Mutating a nanobody against a KTSC domain

The target is a KTSC domain-containing protein from Adhaeribacter, possibly just one domain of it. Its site spans several strands and the loops and helices around them. Every structure and binding change described here comes from computation, and none from measurement.

Target sequence: MNLYDFFGNNHQQRASLVWEQGEFLTIRVSGEYSVCLYSMGNFFAEIWYRIVDNQVDFVRGFKSNALLEPYLELVDLSQIIR

Starting nanobody: QVQLQESGGGLVQAGGSLRLSCAASGNSRDLRAMGWYRQAPGKEREFVAAINIFGNPIYADSVKGRFTISRDNAKNTVYLQMNSLKPEDTAVYYCASYRVRYWGQGTQVTVSS

A model of the two together, with the target as the first chain:
């Protein structure tokens, strides 16, 4: 699956794909969200969980390494940029 | 299906220590992606600690330096070592899996002054 095919899915479908096919890398906290980062092989995905009720609010996909900036303090990027 | 079982909660005096455990039954991939949250009465649930795929810990500022998260792959268990406990650490502590949105039933931690 590529990123364009991923974007062809609605919010719930994207989360299901990430849970089925993704590999969890790390987590960050952003306001009221726990943001979980996954590798999808050819791109990255984020699931934004509301901390209060653990509901998925939205799911992002991206290829740009620039969007990994919030994770620099949490991981060695050489281990996830391939 | 993954089930999470927290244990190790209890009553402790301020300045004391507790070690929480979270055992996951099911897929071992879920043990690689575990964390802790807590909720005090009348307050919103908050993040406490997590361990990422590389074994690096992530802590909330309020617990940094006092709490330590660790993983024992042989026992399929994630631990939260809580030292120098304060009354404001009183809460129900929940173990969570990041692969899917599973939360345990929680374990009560009560820190008396």
């Amino acid at each position: 699956m590529n990123l364009y095919d991923f974007f062809g899915n609605n919010h719930q479908q994207r989360a299901s794909l990430v849970w089925e096919q993704g590999e969890f890398l790390t987590i960050r906290v952003s306001g009221e969200y726990s943001v979980c980062l996954y590798s999808m092989g050819n791109f990255f995905a984020e699931i934004w969980y509301r901390i209060v009720d653990n509901q998925v609010d939205f799911v992002r996909g991206f290829k740009s390494n620039a969007l990994l900036e919030p994770y620099l303090e949490l991981v060695d990027l050489s281990q996830i940029i391939r | 299906q993954v089930q999470l079982q927290e244990s190790g909660g209890g009553l402790v005096q301020a300045g004391g220590s507790l070690r929480l455990s979270c055992a996951a039954s099911g897929n071992s991939r879920d043990l690689r992606a575990m964390g802790w949250y807590r909720q005090a009465p009348g307050k919103e649930r908050e993040f406490v600690a997590a361990i990422n795929i590389f074994g690096n810990p992530i802590y909330a500022d309020s617990v940094k330096g006092r709490f330590t998260i660790s993983r024992d792959n042989a026992k399929n268990t994630v631990y939260l070592q809580m030292n120098s406990l304060k009354p404001e650490d009183t809460a129900v502590y929940y173990c969570a899996s990041y692969r899917v949105r599973y939360w345990g039933q929680g374990t009560q931690v009560t820190v008396s002054s």

The nanobody meets this site with its three binding loops, CDR1 to CDR3, and part of its framework. Each mutant is made from the best design so far, called the incumbent, and compared with it.

The first mutant combines Ala33Trp in CDR1 with Ile53Val in CDR2. Ala33 rests against target Phe24, while Ile53 touches target Leu25 and shares a backbone hydrogen bond with it. For binding to the target, the pair is predicted to be detrimental, and it is dropped. No reliable pose emerges. Tryptophan may crowd target Phe24, but either mutation could be responsible.

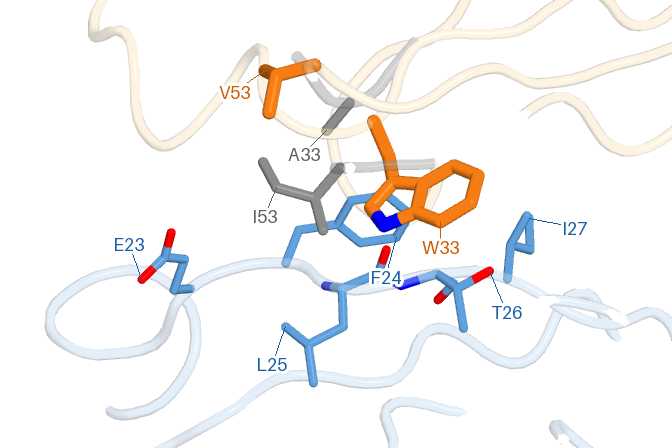
Ala33Trp and Ile53Val laid onto the earlier pose near target Phe24 and Leu25, with old side chains gray, new ones orange and target residues blue. Dashes in these pictures mark polar contacts in a single prediction; only those that persist from model to model count as bonds in the text.

Next come Ile51Met and Tyr102Gly. Binder Ile51 grazes target Phe24, and Tyr102, in CDR3, has no steady partner. The change helps predicted binding and becomes the incumbent. Met51 still grazes target Phe24 and Gly102 brushes target Asn54, while a salt bridge to target Glu23 and a hydrogen bond to target Thr26 disappear. These contacts do not explain the gain.

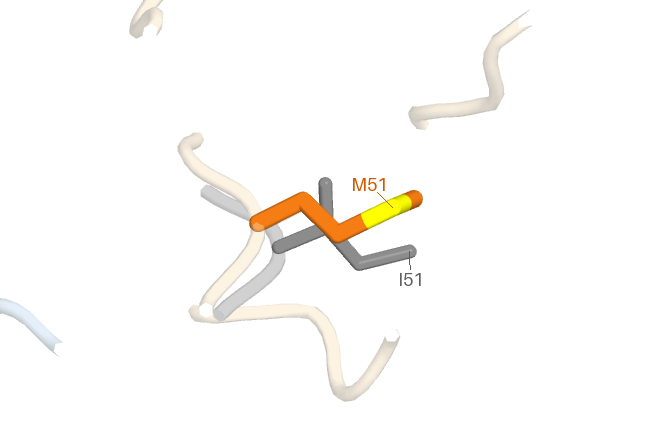
Ile51Met, with no target residue close enough to draw.

Phe54Leu and Arg99Lys alter a CDR2 ring lying against target Val75, Gln79 and Ile80, and a CDR3 arginine bonded to the backbone of target Gly22. This mutant is expected to bind about as strongly, so the incumbent stays. Leucine retains target Gln79 and Ile80, and lysine keeps the hydrogen bond, suggesting that similar chemistry suffices.

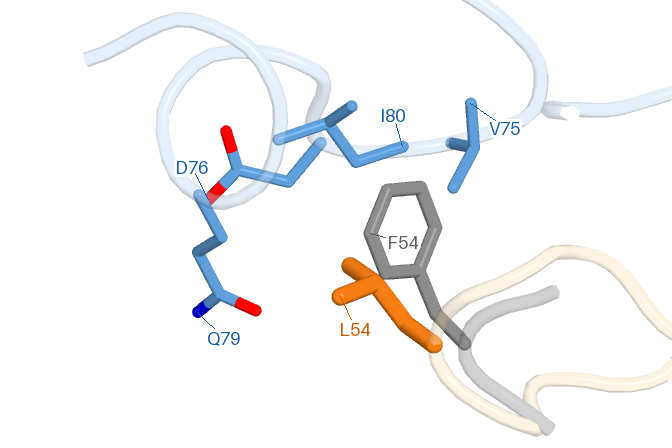
Phe54Leu beside target Val75, Gln79 and Ile80.

Tyr98Leu comes with Gly102Asp. In CDR3, Tyr98 contacts target Phe24, Ile27 and Cys36 and makes a backbone hydrogen bond to target Tyr38; Gly102 brushes target Asn54. With both mutations, the modelled binder may well bind much as before, and neither is kept. Leu98 still reaches target Phe24 and Ile27, perhaps preserving enough hydrophobic contact, while Asp102 finds no lasting partner.

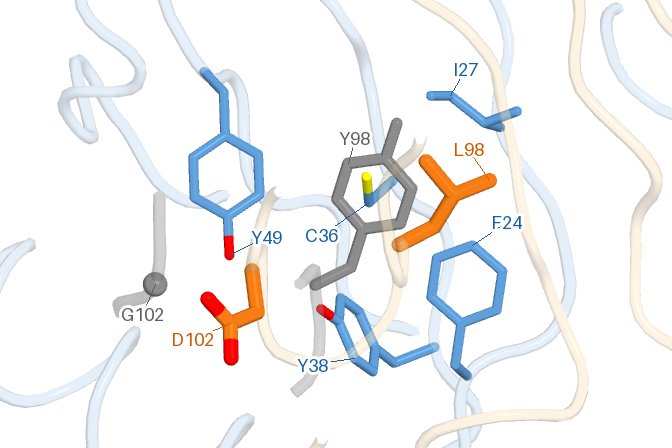
Tyr98Leu and Gly102Asp with target Phe24, Ile27, Cys36 and Tyr38.

Asn52Asp is paired with Ser97Gly. Asn52, in CDR2, touches target Thr26 and bonds to the backbone of target Leu74; Ser97 skims target Asn54. Once they are introduced, the computed interaction weakens, and the incumbent stands. Asp52 touches target Thr26 and Val75 without that bond, and Gly97 makes no steady contact. Aspartate cannot donate a hydrogen bond as asparagine does, which may contribute.

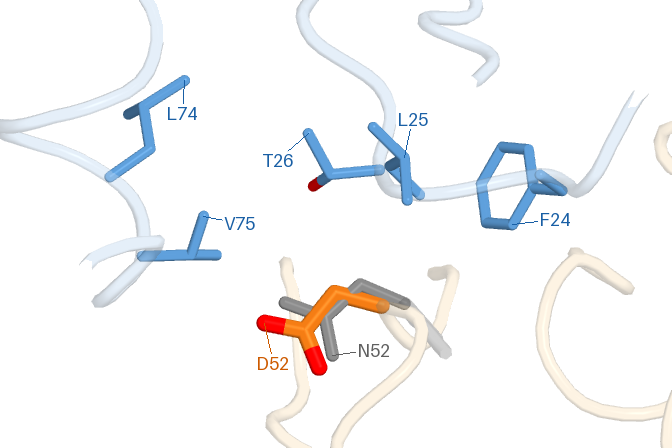
Asn52Asp near target Thr26, Leu74 and Val75.

Asn52Tyr and Arg99Glu replace the residues bonded to the target backbone at Leu74 and Gly22, respectively. For predicted binding, the pair is highly detrimental and is discarded. No dependable pose results, so crowding at binder position 52 and charge reversal at 99 remain only candidate causes.

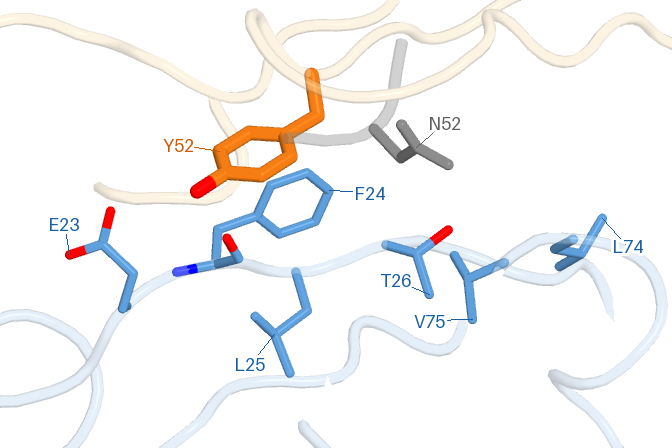
Asn52Tyr laid onto the earlier pose near target Thr26 and Leu74.

Arg32His and Phe54Ser change a CDR1 residue grazing target Phe24 and the ring against target Val75, Gln79 and Ile80. The change is roughly neutral for computed binding and is not retained. His32 still grazes target Phe24, and Ser54 only skims target Val75 and Asp76. Binder Asn52 gains contact with target Val75, possibly offsetting some lost packing.

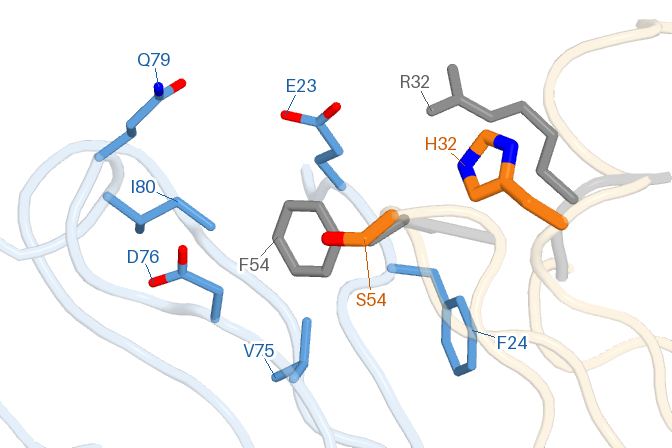
Phe54Ser and Arg32His with target Phe24, Val75, Gln79 and Ile80.

Ile58Leu acts alone on a CDR2 residue touching target Ile27 and Leu74. This mutant is predicted to bind more strongly and becomes the incumbent. Leu58 lies against target Ile27 and Arg28, binder Ala50 also reaches Ile27, and binder Asn52 switches its hydrogen bond from target Leu74 to Thr26. Moving the side chain's branch point seems to seat CDR2 better on this strand.

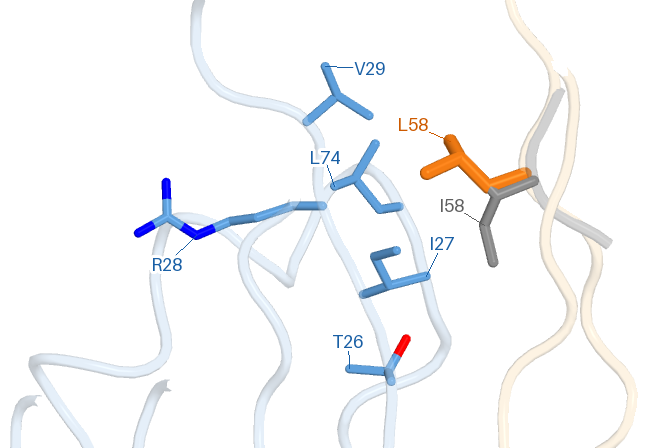
Ile58Leu beside target Ile27, Arg28 and Leu74.

Phe54Val replaces a ring that now contacts target Gln79 and Ile80. With it, the modelled binder may well bind far less avidly, so phenylalanine stays. Val54 merely brushes target Val75, and the bond to target Thr26 and contact with target Arg28 vanish. Size alone cannot explain this, since serine was tolerated earlier. The ring may matter more once Leu58 is present.

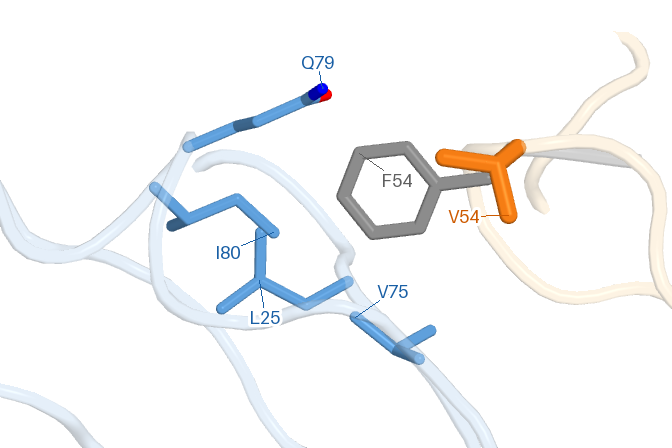
Phe54Val near target Val75, Gln79 and Ile80.

Tyr98Lys changes the residue nestled among target Phe24, Ile27, Cys36 and Tyr49. Once it is introduced, the predicted interaction weakens sharply, and tyrosine is retained. There is no trustworthy pose, but burying a charge in this largely hydrophobic patch is probably costly, consistent with the earlier tolerance of leucine.

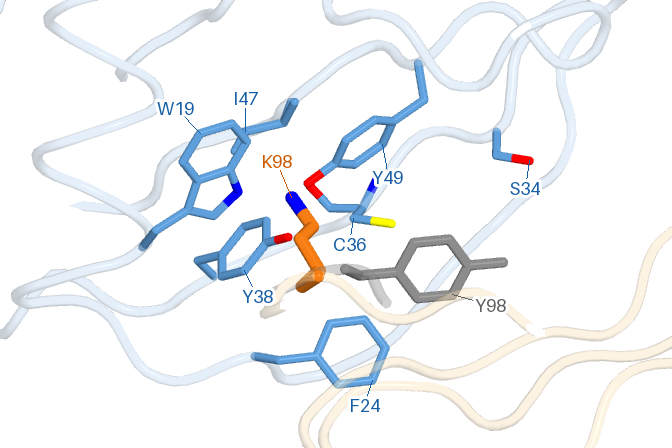
Tyr98Lys laid onto the earlier pose among target Phe24, Cys36, Tyr38 and Tyr49.

Asn52Ile and Ile53Pro alter neighbours hydrogen-bonded to target Thr26 and the Leu25 backbone. For binding, the pair is computed to be very detrimental, and it is dropped. Ile52 still touches target Thr26, and Pro53 touches target Phe24 and Leu25, but both bonds are gone. Isoleucine lacks a polar side chain and proline a backbone NH, so either could contribute.

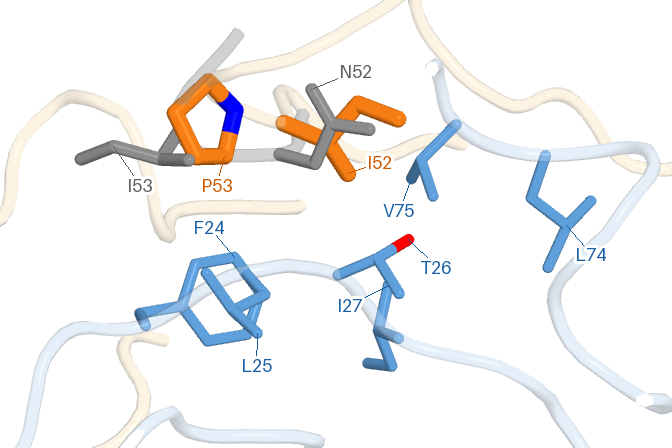
Asn52Ile and Ile53Pro along target Phe24, Leu25 and Thr26.

Phe54Ala comes with Leu58Ile. Phe54 contacts target Gln79 and Ile80, and Leu58 contacts target Ile27 and Arg28. The change greatly hurts predicted binding, leaving the incumbent in place. Ala54 just reaches target Val75, Ile58 keeps only target Ile27, and the bond to target Thr26 is lost. Both mutations plausibly loosen CDR2.

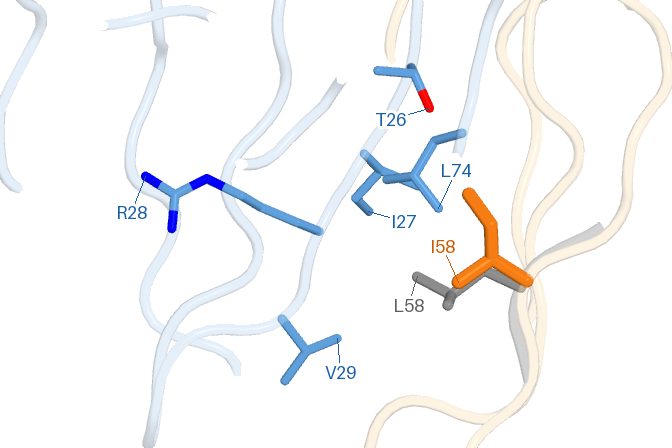
Leu58Ile beside target Thr26, Ile27 and Arg28.

Leu58Phe and Ser97Leu replace the leucine on target Ile27 and Arg28 and the serine skimming target Asn54. This mutant is expected to bind much less strongly and is set aside. Phe58 trades target Arg28 for Leu74, and Leu97 has no stable contact. Extra bulk may fit poorly at either position.

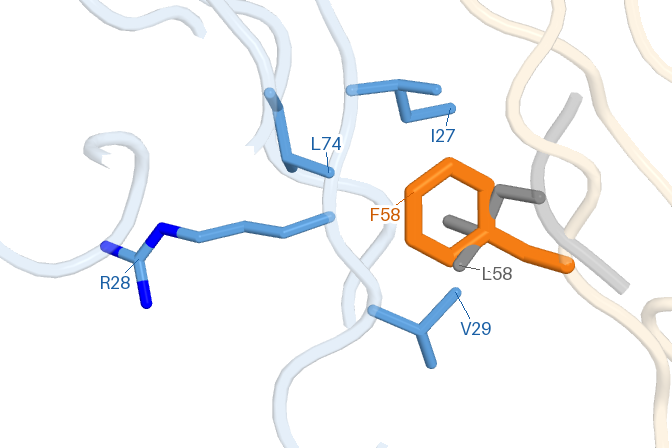
Leu58Phe near target Ile27, Arg28 and Leu74.

Ala33Glu accompanies Val100Thr. Ala33 rests on target Phe24, and Val100, in CDR3, grazes target Trp19. With both, the modelled binder may well bind more avidly, and it becomes the incumbent. Glu33 keeps target Phe24 and hydrogen-bonds to target Tyr38, while binder Tyr98 loses its hold on both. Thr100 has no steady partner, but its neighbours gain contacts with target Trp19 and Asn54. A carboxylate accepting the tyrosine's hydroxyl hydrogen could explain the gain, though the mutations are not separated.

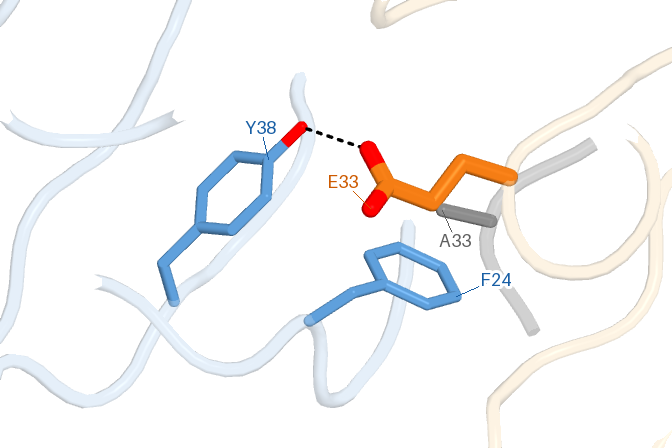
Ala33Glu beside target Phe24 and Tyr38.

Asn52Asp now joins Tyr98Phe. Asn52 bonds to target Thr26, and Tyr98 contacts target Ile27, Ser34, Cys36 and Tyr49. Once both are introduced, the computed interaction weakens greatly, and neither is kept. No reliable pose is found. Aspartate is a suspect, having appeared in an earlier losing pair, but the missing tyrosine hydroxyl may also matter.

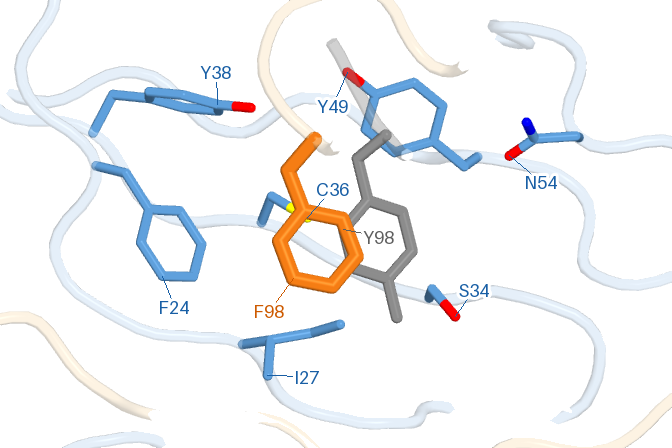
Tyr98Phe among target Ile27, Ser34, Cys36 and Tyr49.

Glu33Ala and Met51Ile restore two starting residues. Glu33 touches target Phe24 and bonds to target Tyr38, while Met51 grazes the same Phe24. For predicted binding, the pair is strongly detrimental, and the incumbent holds. Ala33 keeps only target Phe24, and binder Ile51 grazes it as methionine did. Losing target Tyr38 is the likeliest visible cause, though an indirect role for Met51 remains possible.

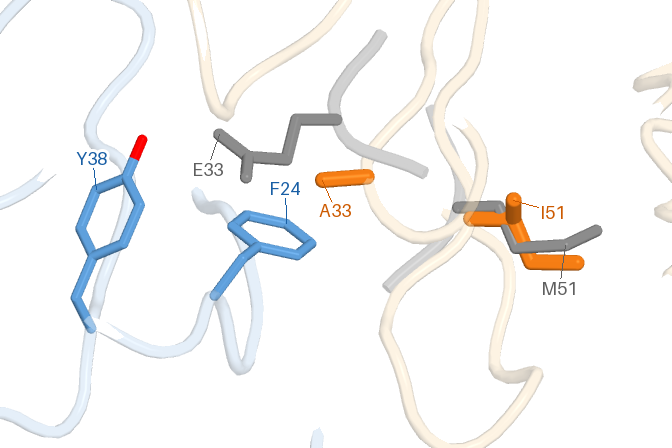
Glu33Ala and Met51Ile with target Phe24 and Tyr38.

The best design carries Ala33Glu, Ile51Met, Ile58Leu, Val100Thr and Tyr102Gly. It is predicted to bind far better than the start, with a confidently modelled interface.

Final sequence: QVQLQESGGGLVQAGGSLRLSCAASGNSRDLREMGWYRQAPGKEREFVAAMNIFGNPLYADSVKGRFTISRDNAKNTVYLQMNSLKPEDTAVYYCASYRTRGWGQGTQVTVSS

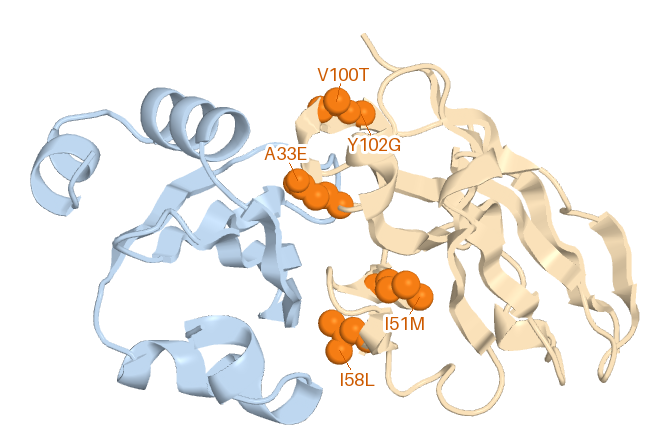
The final complex, with the target pale blue, the binder pale orange and side chains that differ from the start as orange spheres.

The predictions favor a binder whose CDR2 follows the target strand from Phe24 to Arg28, with Asn52 hydrogen-bonding through its side chain, Ile53 through its backbone, and Leu58 supplying hydrophobic contact. Alongside Leu58, they favor a large hydrophobic residue such as Phe54 facing target Val75 and Gln79. Binder position 98 suits tyrosine, or in one setting leucine, against the patch around target Ile27, and position 33 appears to suit an acceptor such as glutamate that reaches target Tyr38. The rest of CDR3 engages target Trp19 and Asn54, while the binder's framework residues Tyr37, Arg45 and Phe47 add contacts whose importance is untested.

The predictions argue most directly against lysine at binder position 98 and valine at 54. Less certainly, because the evidence comes from paired mutations, they also disfavor replacing Asn52, putting proline at 53, and adding bulky rings at 33 or 58.